Q: A site that mixes exposed hydrocarbon and aromatic rings with charged side chains poses a chemical problem: how do you cover the greasy parts without stranding a charge away from water? Here the target is a primase C-terminal 2 domain-containing protein from unclassified Bacteroidota, and the binder is a 78-residue minibinder.

The target sequence is MKTGAPKKTPGQLPADWREAVLELYHQGGSDKEVKALILIWMGRFSNDLWDRWLKEEEDFSETIKRGRILSEAWWELKGRSNLNNKEFNATLWYMNMKNRFGWADSQKIDHTSGGEKINIKLVRG

The starting design is DDDIVEELLEDLRRFPDPEWARRQIRELRFLLRAAEQSPNMSPREKRRLKRLLRRLIQILKDFIAEQEAREAEEDDDQ

This is the structural model for those sequences.
Amino acid sequence: MKTGAPKKTPGQLPADWREAVLELYHQGGSDKEVKALILIWMGRFSNDLWDRWLKEEEDFSETIKRGRILSEAWWELKGRSNLNNKEFNATLWYMNMKNRFGWADSQKIDHTSGGEKINIKLVRG
Amino acid sequence: DDDIVEELLEDLRRFPDPEWARRQIRELRFLLRAAEQSPNMSPREKRRLKRLLRRLIQILKDFIAEQEAREAEEDDDQ
Repeated sequence: MKTGAPKKTPGQLPADWREAVLELYHQGGSDKEVKALILIWMGRFSNDLWDRWLKEEEDFSETIKRGRILSEAWWELKGRSNLNNKEFNATLWYMNMKNRFGWADSQKIDHTSGGEKINIKLVRG
Repeated sequence: DDDIVEELLEDLRRFPDPEWARRQIRELRFLLRAAEQSPNMSPREKRRLKRLLRRLIQILKDFIAEQEAREAEEDDDQ
């Protein structure tokens, strides 16, 4: 029995895909912007394929994980850079961090106790 | 998809930063050019994506214009 179309892999992306993807993240971008870029490159791209690549394609997964860290760092730095700005709304900034990065509920923010035994983990619920 | 539009509107409300918005316009214009040049997208998918990207760009442009008008209004009080 013959199989259908070959599996799509990150090897089908342009040679410079890592640089382009990381650039989007480095400017505060999200997975959604990266998915749009991959869709543009491949013509078809699904959330199922995204999830499969994250699970099965080490180079892709590592690149996305690094990108997410860069994006989170960008947004965190933006908040810190604005602490002395009277127009900066730290509550709105924190809500943005929760929505983009899944930062912990309000109880985790209130439960700092020195840090060495408590690994503050960003969790929903 | 309209989820992306709603997310942008929320980001702008939560973090009203014109410099970030200008940066996003630059990235969206890059994506728009890439979509236009893509040999792999069907014409229908290409039109749908380009429409979305242009809509996002317009939202950002409107936001920047509103912020600049607000700043000009505040400076006139001096």

A: Everything said here about structures and binding comes from computed predictions, not measurements. Each round makes one replacement in the best design so far.

Q: Would A35Y, in the binder's second helix, make a stronger or a weaker candidate?

A: Weaker, by prediction. Neither version settles into a reliable position on the target, so no contacts explain why the large tyrosine fares worse. Alanine stays.

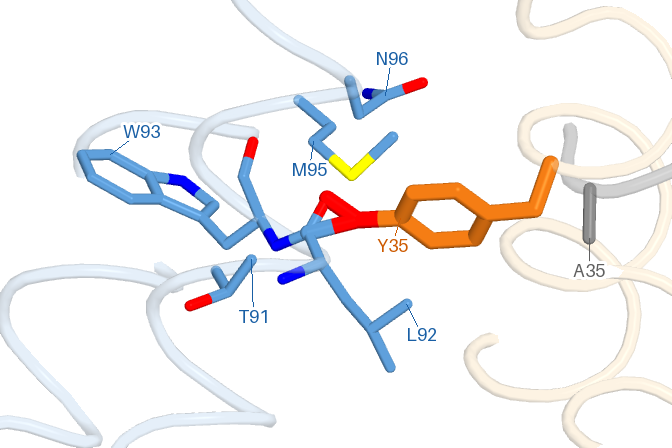
A35Y near target L92, W93 and N96, with the old binder laid onto the new pose, the old side chain gray, the new one orange and target residues blue. The close-ups each come from a single predicted structure, whose polar contacts are dashed; only those that persist from model to model count as bonds in the text.

Q: What does E27I, in the same helix, do to binding?

A: It greatly strengthens predicted binding and is carried forward. The binder now has a well-defined placement, with I27 against target L24 and E33. Isoleucine probably suits the leucine, while glutamate in that spot would face another negative charge.

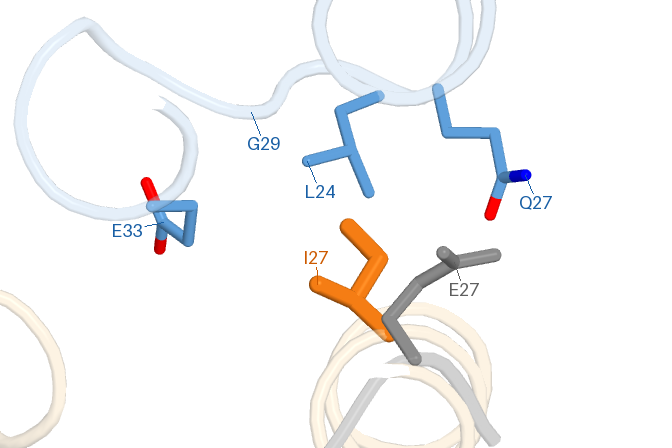
E27I with target L24, Q27, G29 and E33.

Q: Is D11Q, in the loop after the first helix, deleterious?

A: Yes, it is predicted to be. D11 lies against target K32 and forms a salt bridge with target R100, despite the nearby acid of target E33. Glutamine finds no lasting partner, the binder shifts, and its I4 leaves target K35 and A36. The negative charge seems to help position this design.

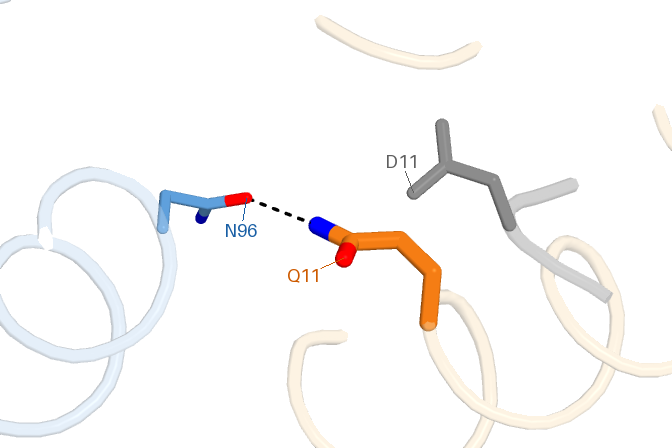
D11Q with target N96, the old binder laid onto the new pose.

Q: True or false: relative to the best design so far, D11F would favor binding.

A: False; it is expected to disfavor binding. The ring makes no stable contact, and the binder again shifts and loses those I4 contacts. A polar and a greasy substitute both fall short, consistent with a role for the charge. D11 stays.

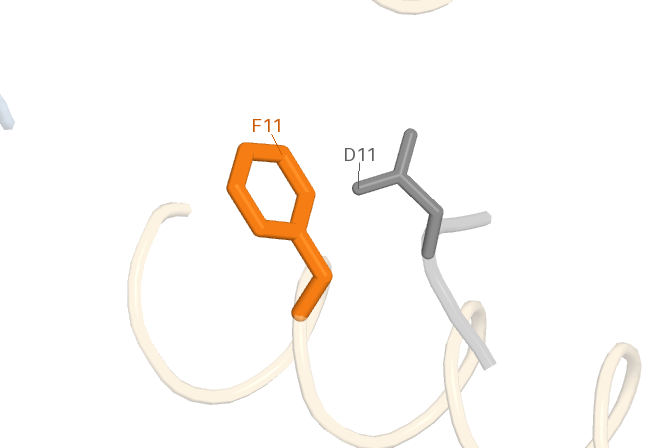
D11F, with the old binder laid onto the new pose.

Q: Would R23S, in the second helix, be stronger or weaker?

A: Much stronger in the predictions, so it is kept. Arginine rests against target W74. Serine preserves that contact and adds a hydrogen bond to the backbone of target Q27, while binder D17 reaches target F88. A small side chain may let the helix sit closer.

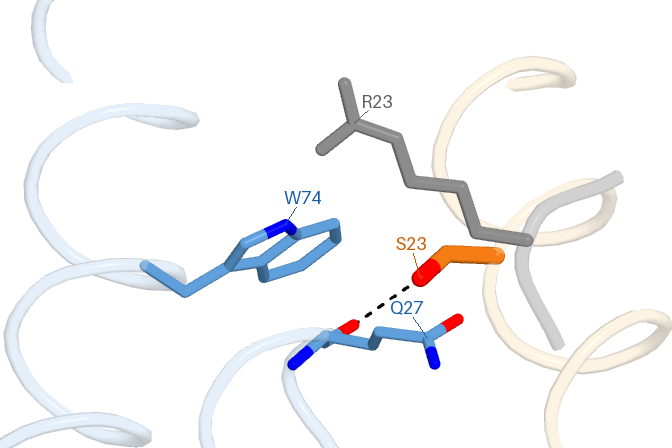
R23S with target Q27 and W74.

Q: What does F15N, in the loop before that helix, do?

A: Nothing notable; predicted binding holds steady. Both side chains only graze target L92, so the ring apparently contributes little at this stage. F15 remains.

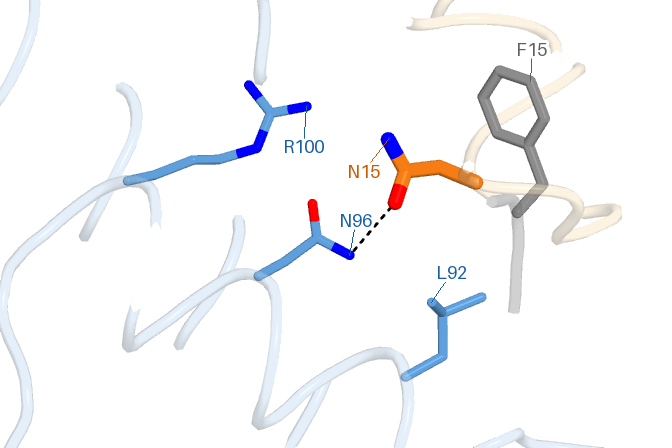
F15N with target L92, N96 and R100.

Q: Is W20E, early in the second helix, deleterious?

A: No, it is computed to be advantageous, and it joins the design. Tryptophan lies against target W74 and W75; glutamate touches both, plus target K78. Binder F15 now meets target W75 and binder P16 meets target W93. Binder E10 gains a salt bridge to target K32, while D17 loses its bridge to target K78. Removing the bulky ring may let the neighboring loop settle onto the target's aromatics.

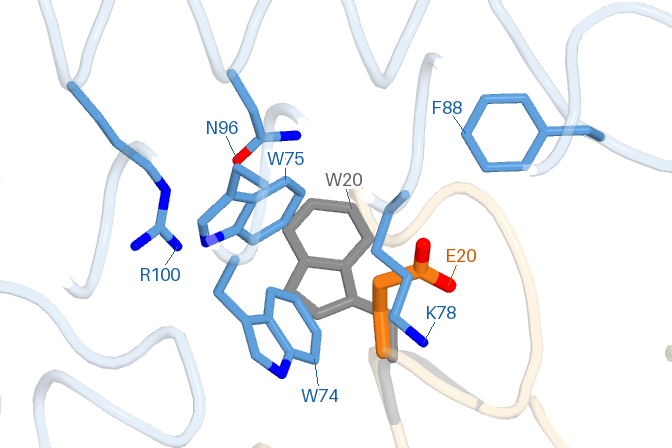
W20E with target W74, W75 and K78.

Q: True or false: F30I, further along that helix, would favor binding.

A: False; predicted binding falls sharply. Phenylalanine spans target A20, L24 and L37, whereas isoleucine touches target E23 and L24. Both are hydrophobic, but the shorter, branched chain probably cannot cover the same patch. F30 stays.

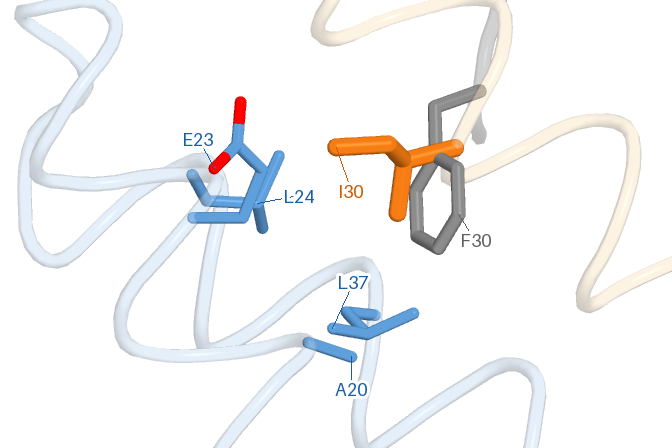
F30I with target A20, E23, L24 and L37.

Q: Would M41E, in the loop after the second helix, make a stronger or a weaker candidate?

A: Far weaker, as modelled. Methionine leans on target I40. Glutamate holds no steady contact, and binder S38 also loses its packing and hydrogen bond with that isoleucine. A carboxylate likely prefers water to this greasy surface.

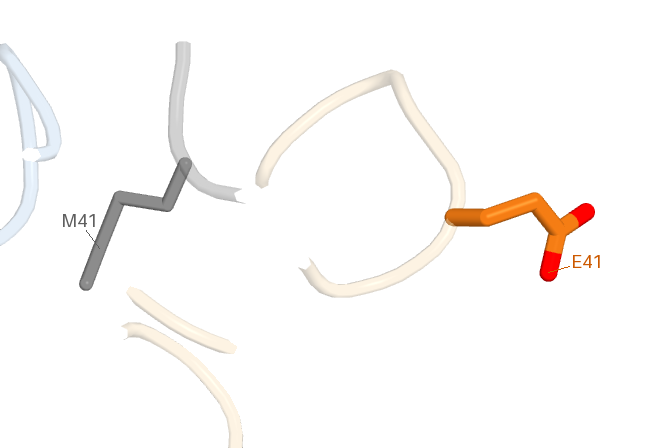
M41E, with the old binder laid onto the new pose.

Q: What does L31F, in the second helix, do to binding?

A: It weakens predicted binding severely. Leucine fits against target L37 and I40. Phenylalanine also reaches target E33 and A36, but the binder shifts, its R14 backbone loses a hydrogen bond to target N96, and its F15 leaves target W75. The ring seems too large to fit without disturbing the rest.

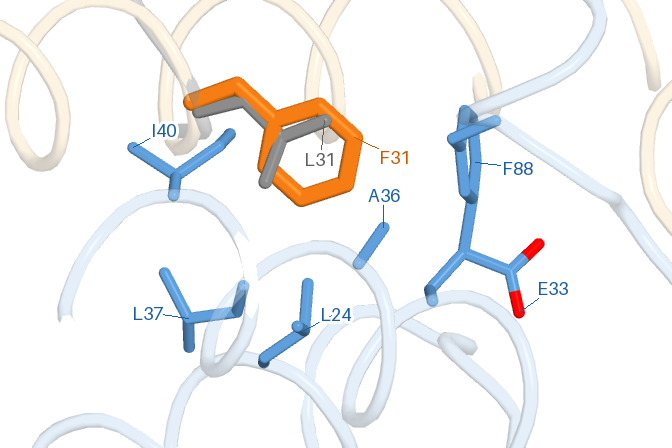
L31F with target E33, A36, L37 and I40, the old binder laid onto the new pose.

Q: Is S23T deleterious?

A: Yes, according to the prediction. Threonine touches target Q27 and W74 but lacks serine's hydrogen bond to the Q27 backbone. Its extra methyl group may keep the hydroxyl from lining up in a tight space.

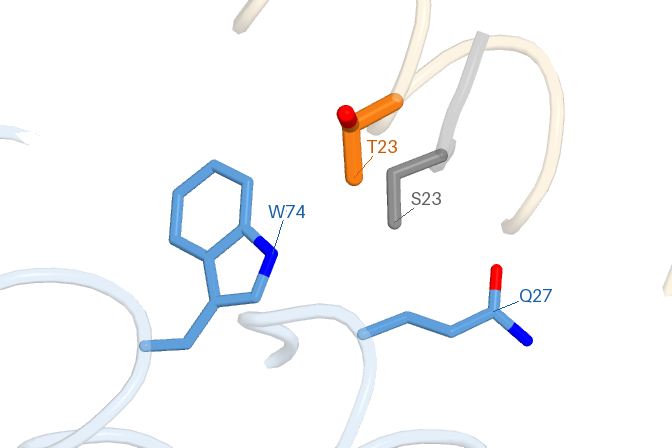
S23T with target Q27 and W74.

Q: True or false: M41H would favor binding.

A: False; it is expected to disfavor binding strongly. Histidine keeps the contact with target I40, adds target G43, and hydrogen-bonds to the target backbone at L39 and I40. Those local contacts do not explain the drop, though binder F15 does lose target W75. Flexible, nonpolar methionine may simply suit this spot better than either polar replacement.

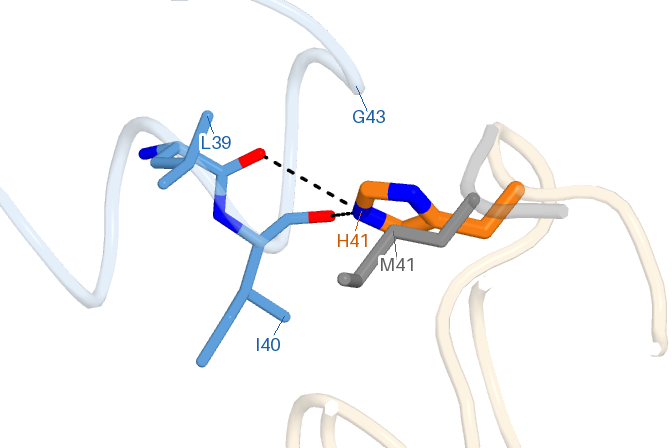
M41H with target L39, I40 and G43.

Q: Would the loop replacement F15P be stronger or weaker?

A: Weaker, the models suggest. In the best design so far, F15 rests on target W75; proline only brushes target L92. Binder R14 loses its bond to target N96, and binder P16 leaves target F88. Since asparagine is tolerated in an earlier design, proline's rigid backbone may matter as much as the missing ring.

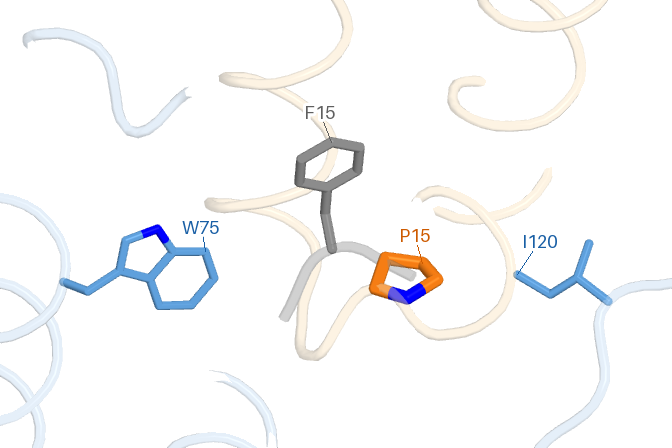
F15P with target W75 and I120.

Q: What does S23Q do?

A: It weakens computed binding. Glutamine keeps both the bond to the target Q27 backbone and the contact with target W74, but binder D17 loses target F88 and binder F30 loses target A20. The hydrogen bond alone seems insufficient; a longer chain may change how the helix sits.

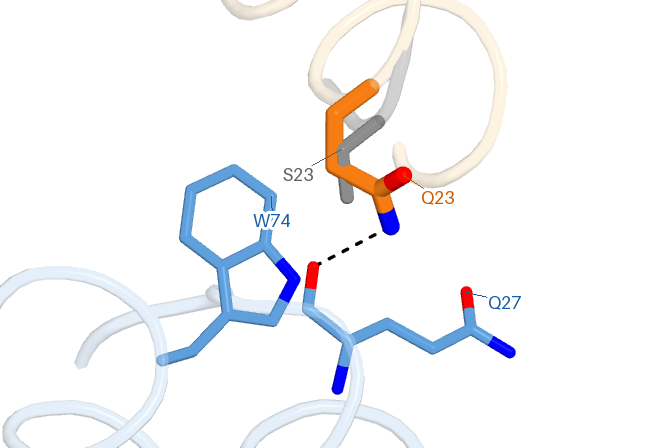
S23Q with target Q27 and W74.

Q: Is E19W, near the start of the second helix, deleterious?

A: Yes, and the predicted loss is large. Glutamate lies along target K78 and forms a salt bridge with it. Tryptophan touches target W75, K78, F88 and W93 but gives up that charge pair, and binder R14 and F15 lose their holds on target N96 and W75. The ring may compete with the binder's own loop for the aromatic surface.

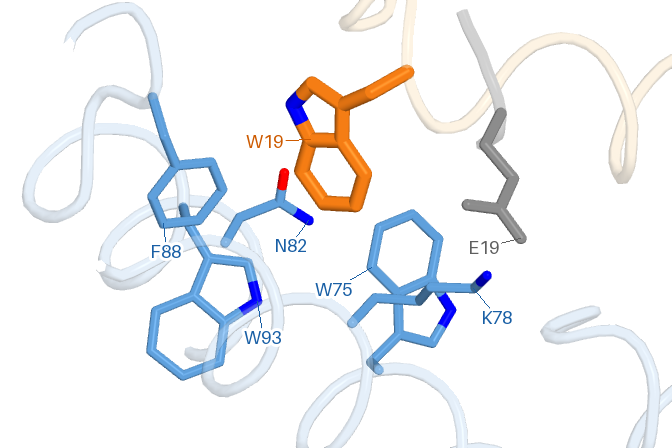
E19W with target W75, K78, F88 and W93.

Q: True or false: E20Q would favor binding.

A: False; predicted binding is essentially unaffected, and E20 stays. Glutamine still meets target W74 and W75, though not K78. This suggests that the gain from W20E owes more to removing tryptophan than to adding a charge.

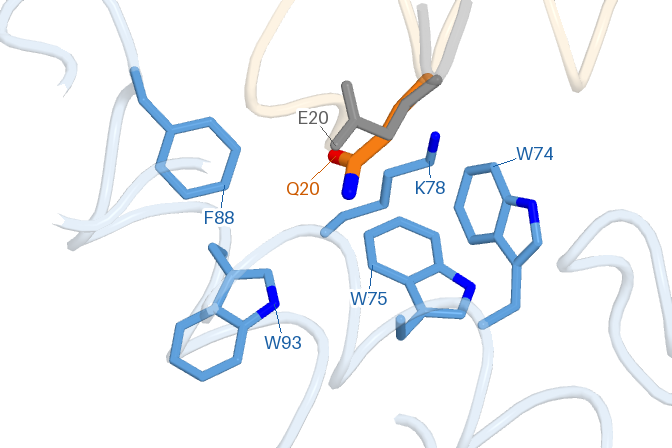
E20Q with target W74, W75 and K78.

Q: Would L8Q, in the first helix, make a stronger or a weaker candidate?

A: Much weaker, by prediction. Leucine sits against target E33, whereas glutamine meets target K32. Binder E7 loses its salt bridge to target K35 and its hydrogen bond to target N47, and binder I4 leaves target S46. The nonpolar leucine probably keeps this helix aligned for its neighbors.

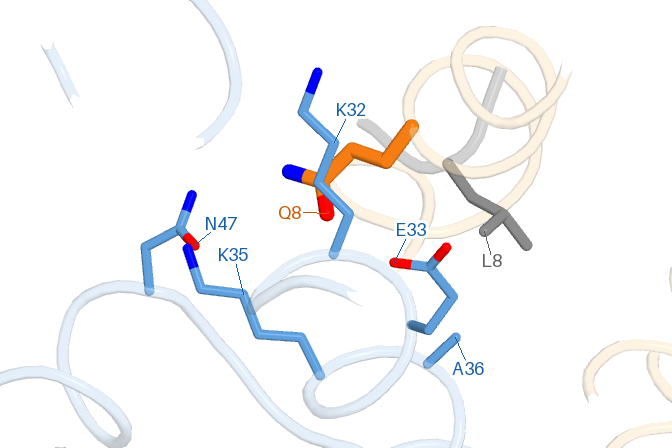
L8Q with target K32, E33, K35 and N47.

Q: What does E10H, just past that helix, do?

A: Nothing notable in the predictions, so E10 remains. The salt bridge to target K32 disappears, and histidine finds no regular partner. That bridge therefore looks dispensable: it also vanishes in many of the weaker variants, but is unlikely to explain them.

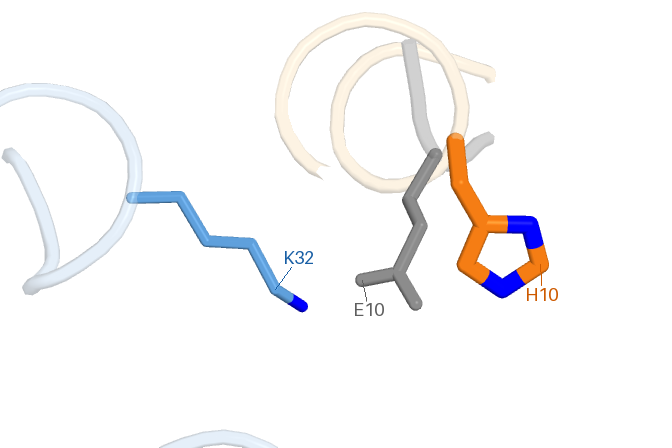
E10H with target K32.

Q: Is S23R, restoring the starting residue, deleterious?

A: Yes, it is modelled as highly deleterious. Arginine keeps the contact with target W74 and bonds to the target backbone at G28 as well as Q27, but brings its positive charge near target R100. Binder F15 and P16 both leave target W75. Bulk and repulsion plausibly outweigh the extra bond.

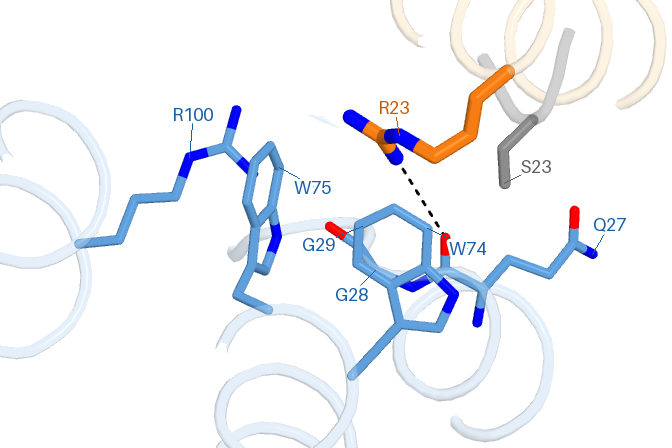
S23R with target Q27, G28, W74, W75 and R100.

Q: Which design comes out best overall?

A: The one carrying E27I+R23S+W20E. It has a confidently modelled interface and is predicted to bind far better than the start.

Its sequence is DDDIVEELLEDLRRFPDPEEARSQIRILRFLLRAAEQSPNMSPREKRRLKRLLRRLIQILKDFIAEQEAREAEEDDDQ

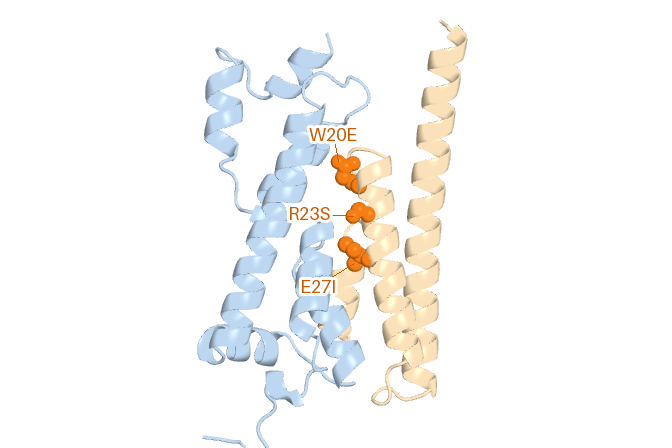
The whole final complex, with the target pale blue, the binder pale orange and the side chains of E27I+R23S+W20E as orange spheres.

Q: What does this target want from a binder?

A: The predictions favor a nonpolar face over target A20, L24, L37 and I40, supplied by binder I27, F30, L31 and M41. Shape matters along with greasiness: the ring is preferred at 30, but the smaller leucine at 31.

At binder position 23 they favor little serine, bonded to the target Q27 backbone. At 20, glutamate or glutamine serves beside target W74 and W75, apparently leaving room for binder F15 and P16 on the aromatic surface. Position 19 favors glutamate paired with target K78. In the first helix, binder L8 appears to support the contacts made by its neighbors I4 and E7. Aspartate is preferred at 11 in an early design, although its contacts do not persist in the final one, and the charge at 10 seems optional.

On the binder, the predictions argue against an acid at 27, anything larger than serine at 23, tryptophan at 19 or 20, proline at 15, and polar replacements at 8 or 41. They also warn against adding local contacts at the expense of the fit elsewhere.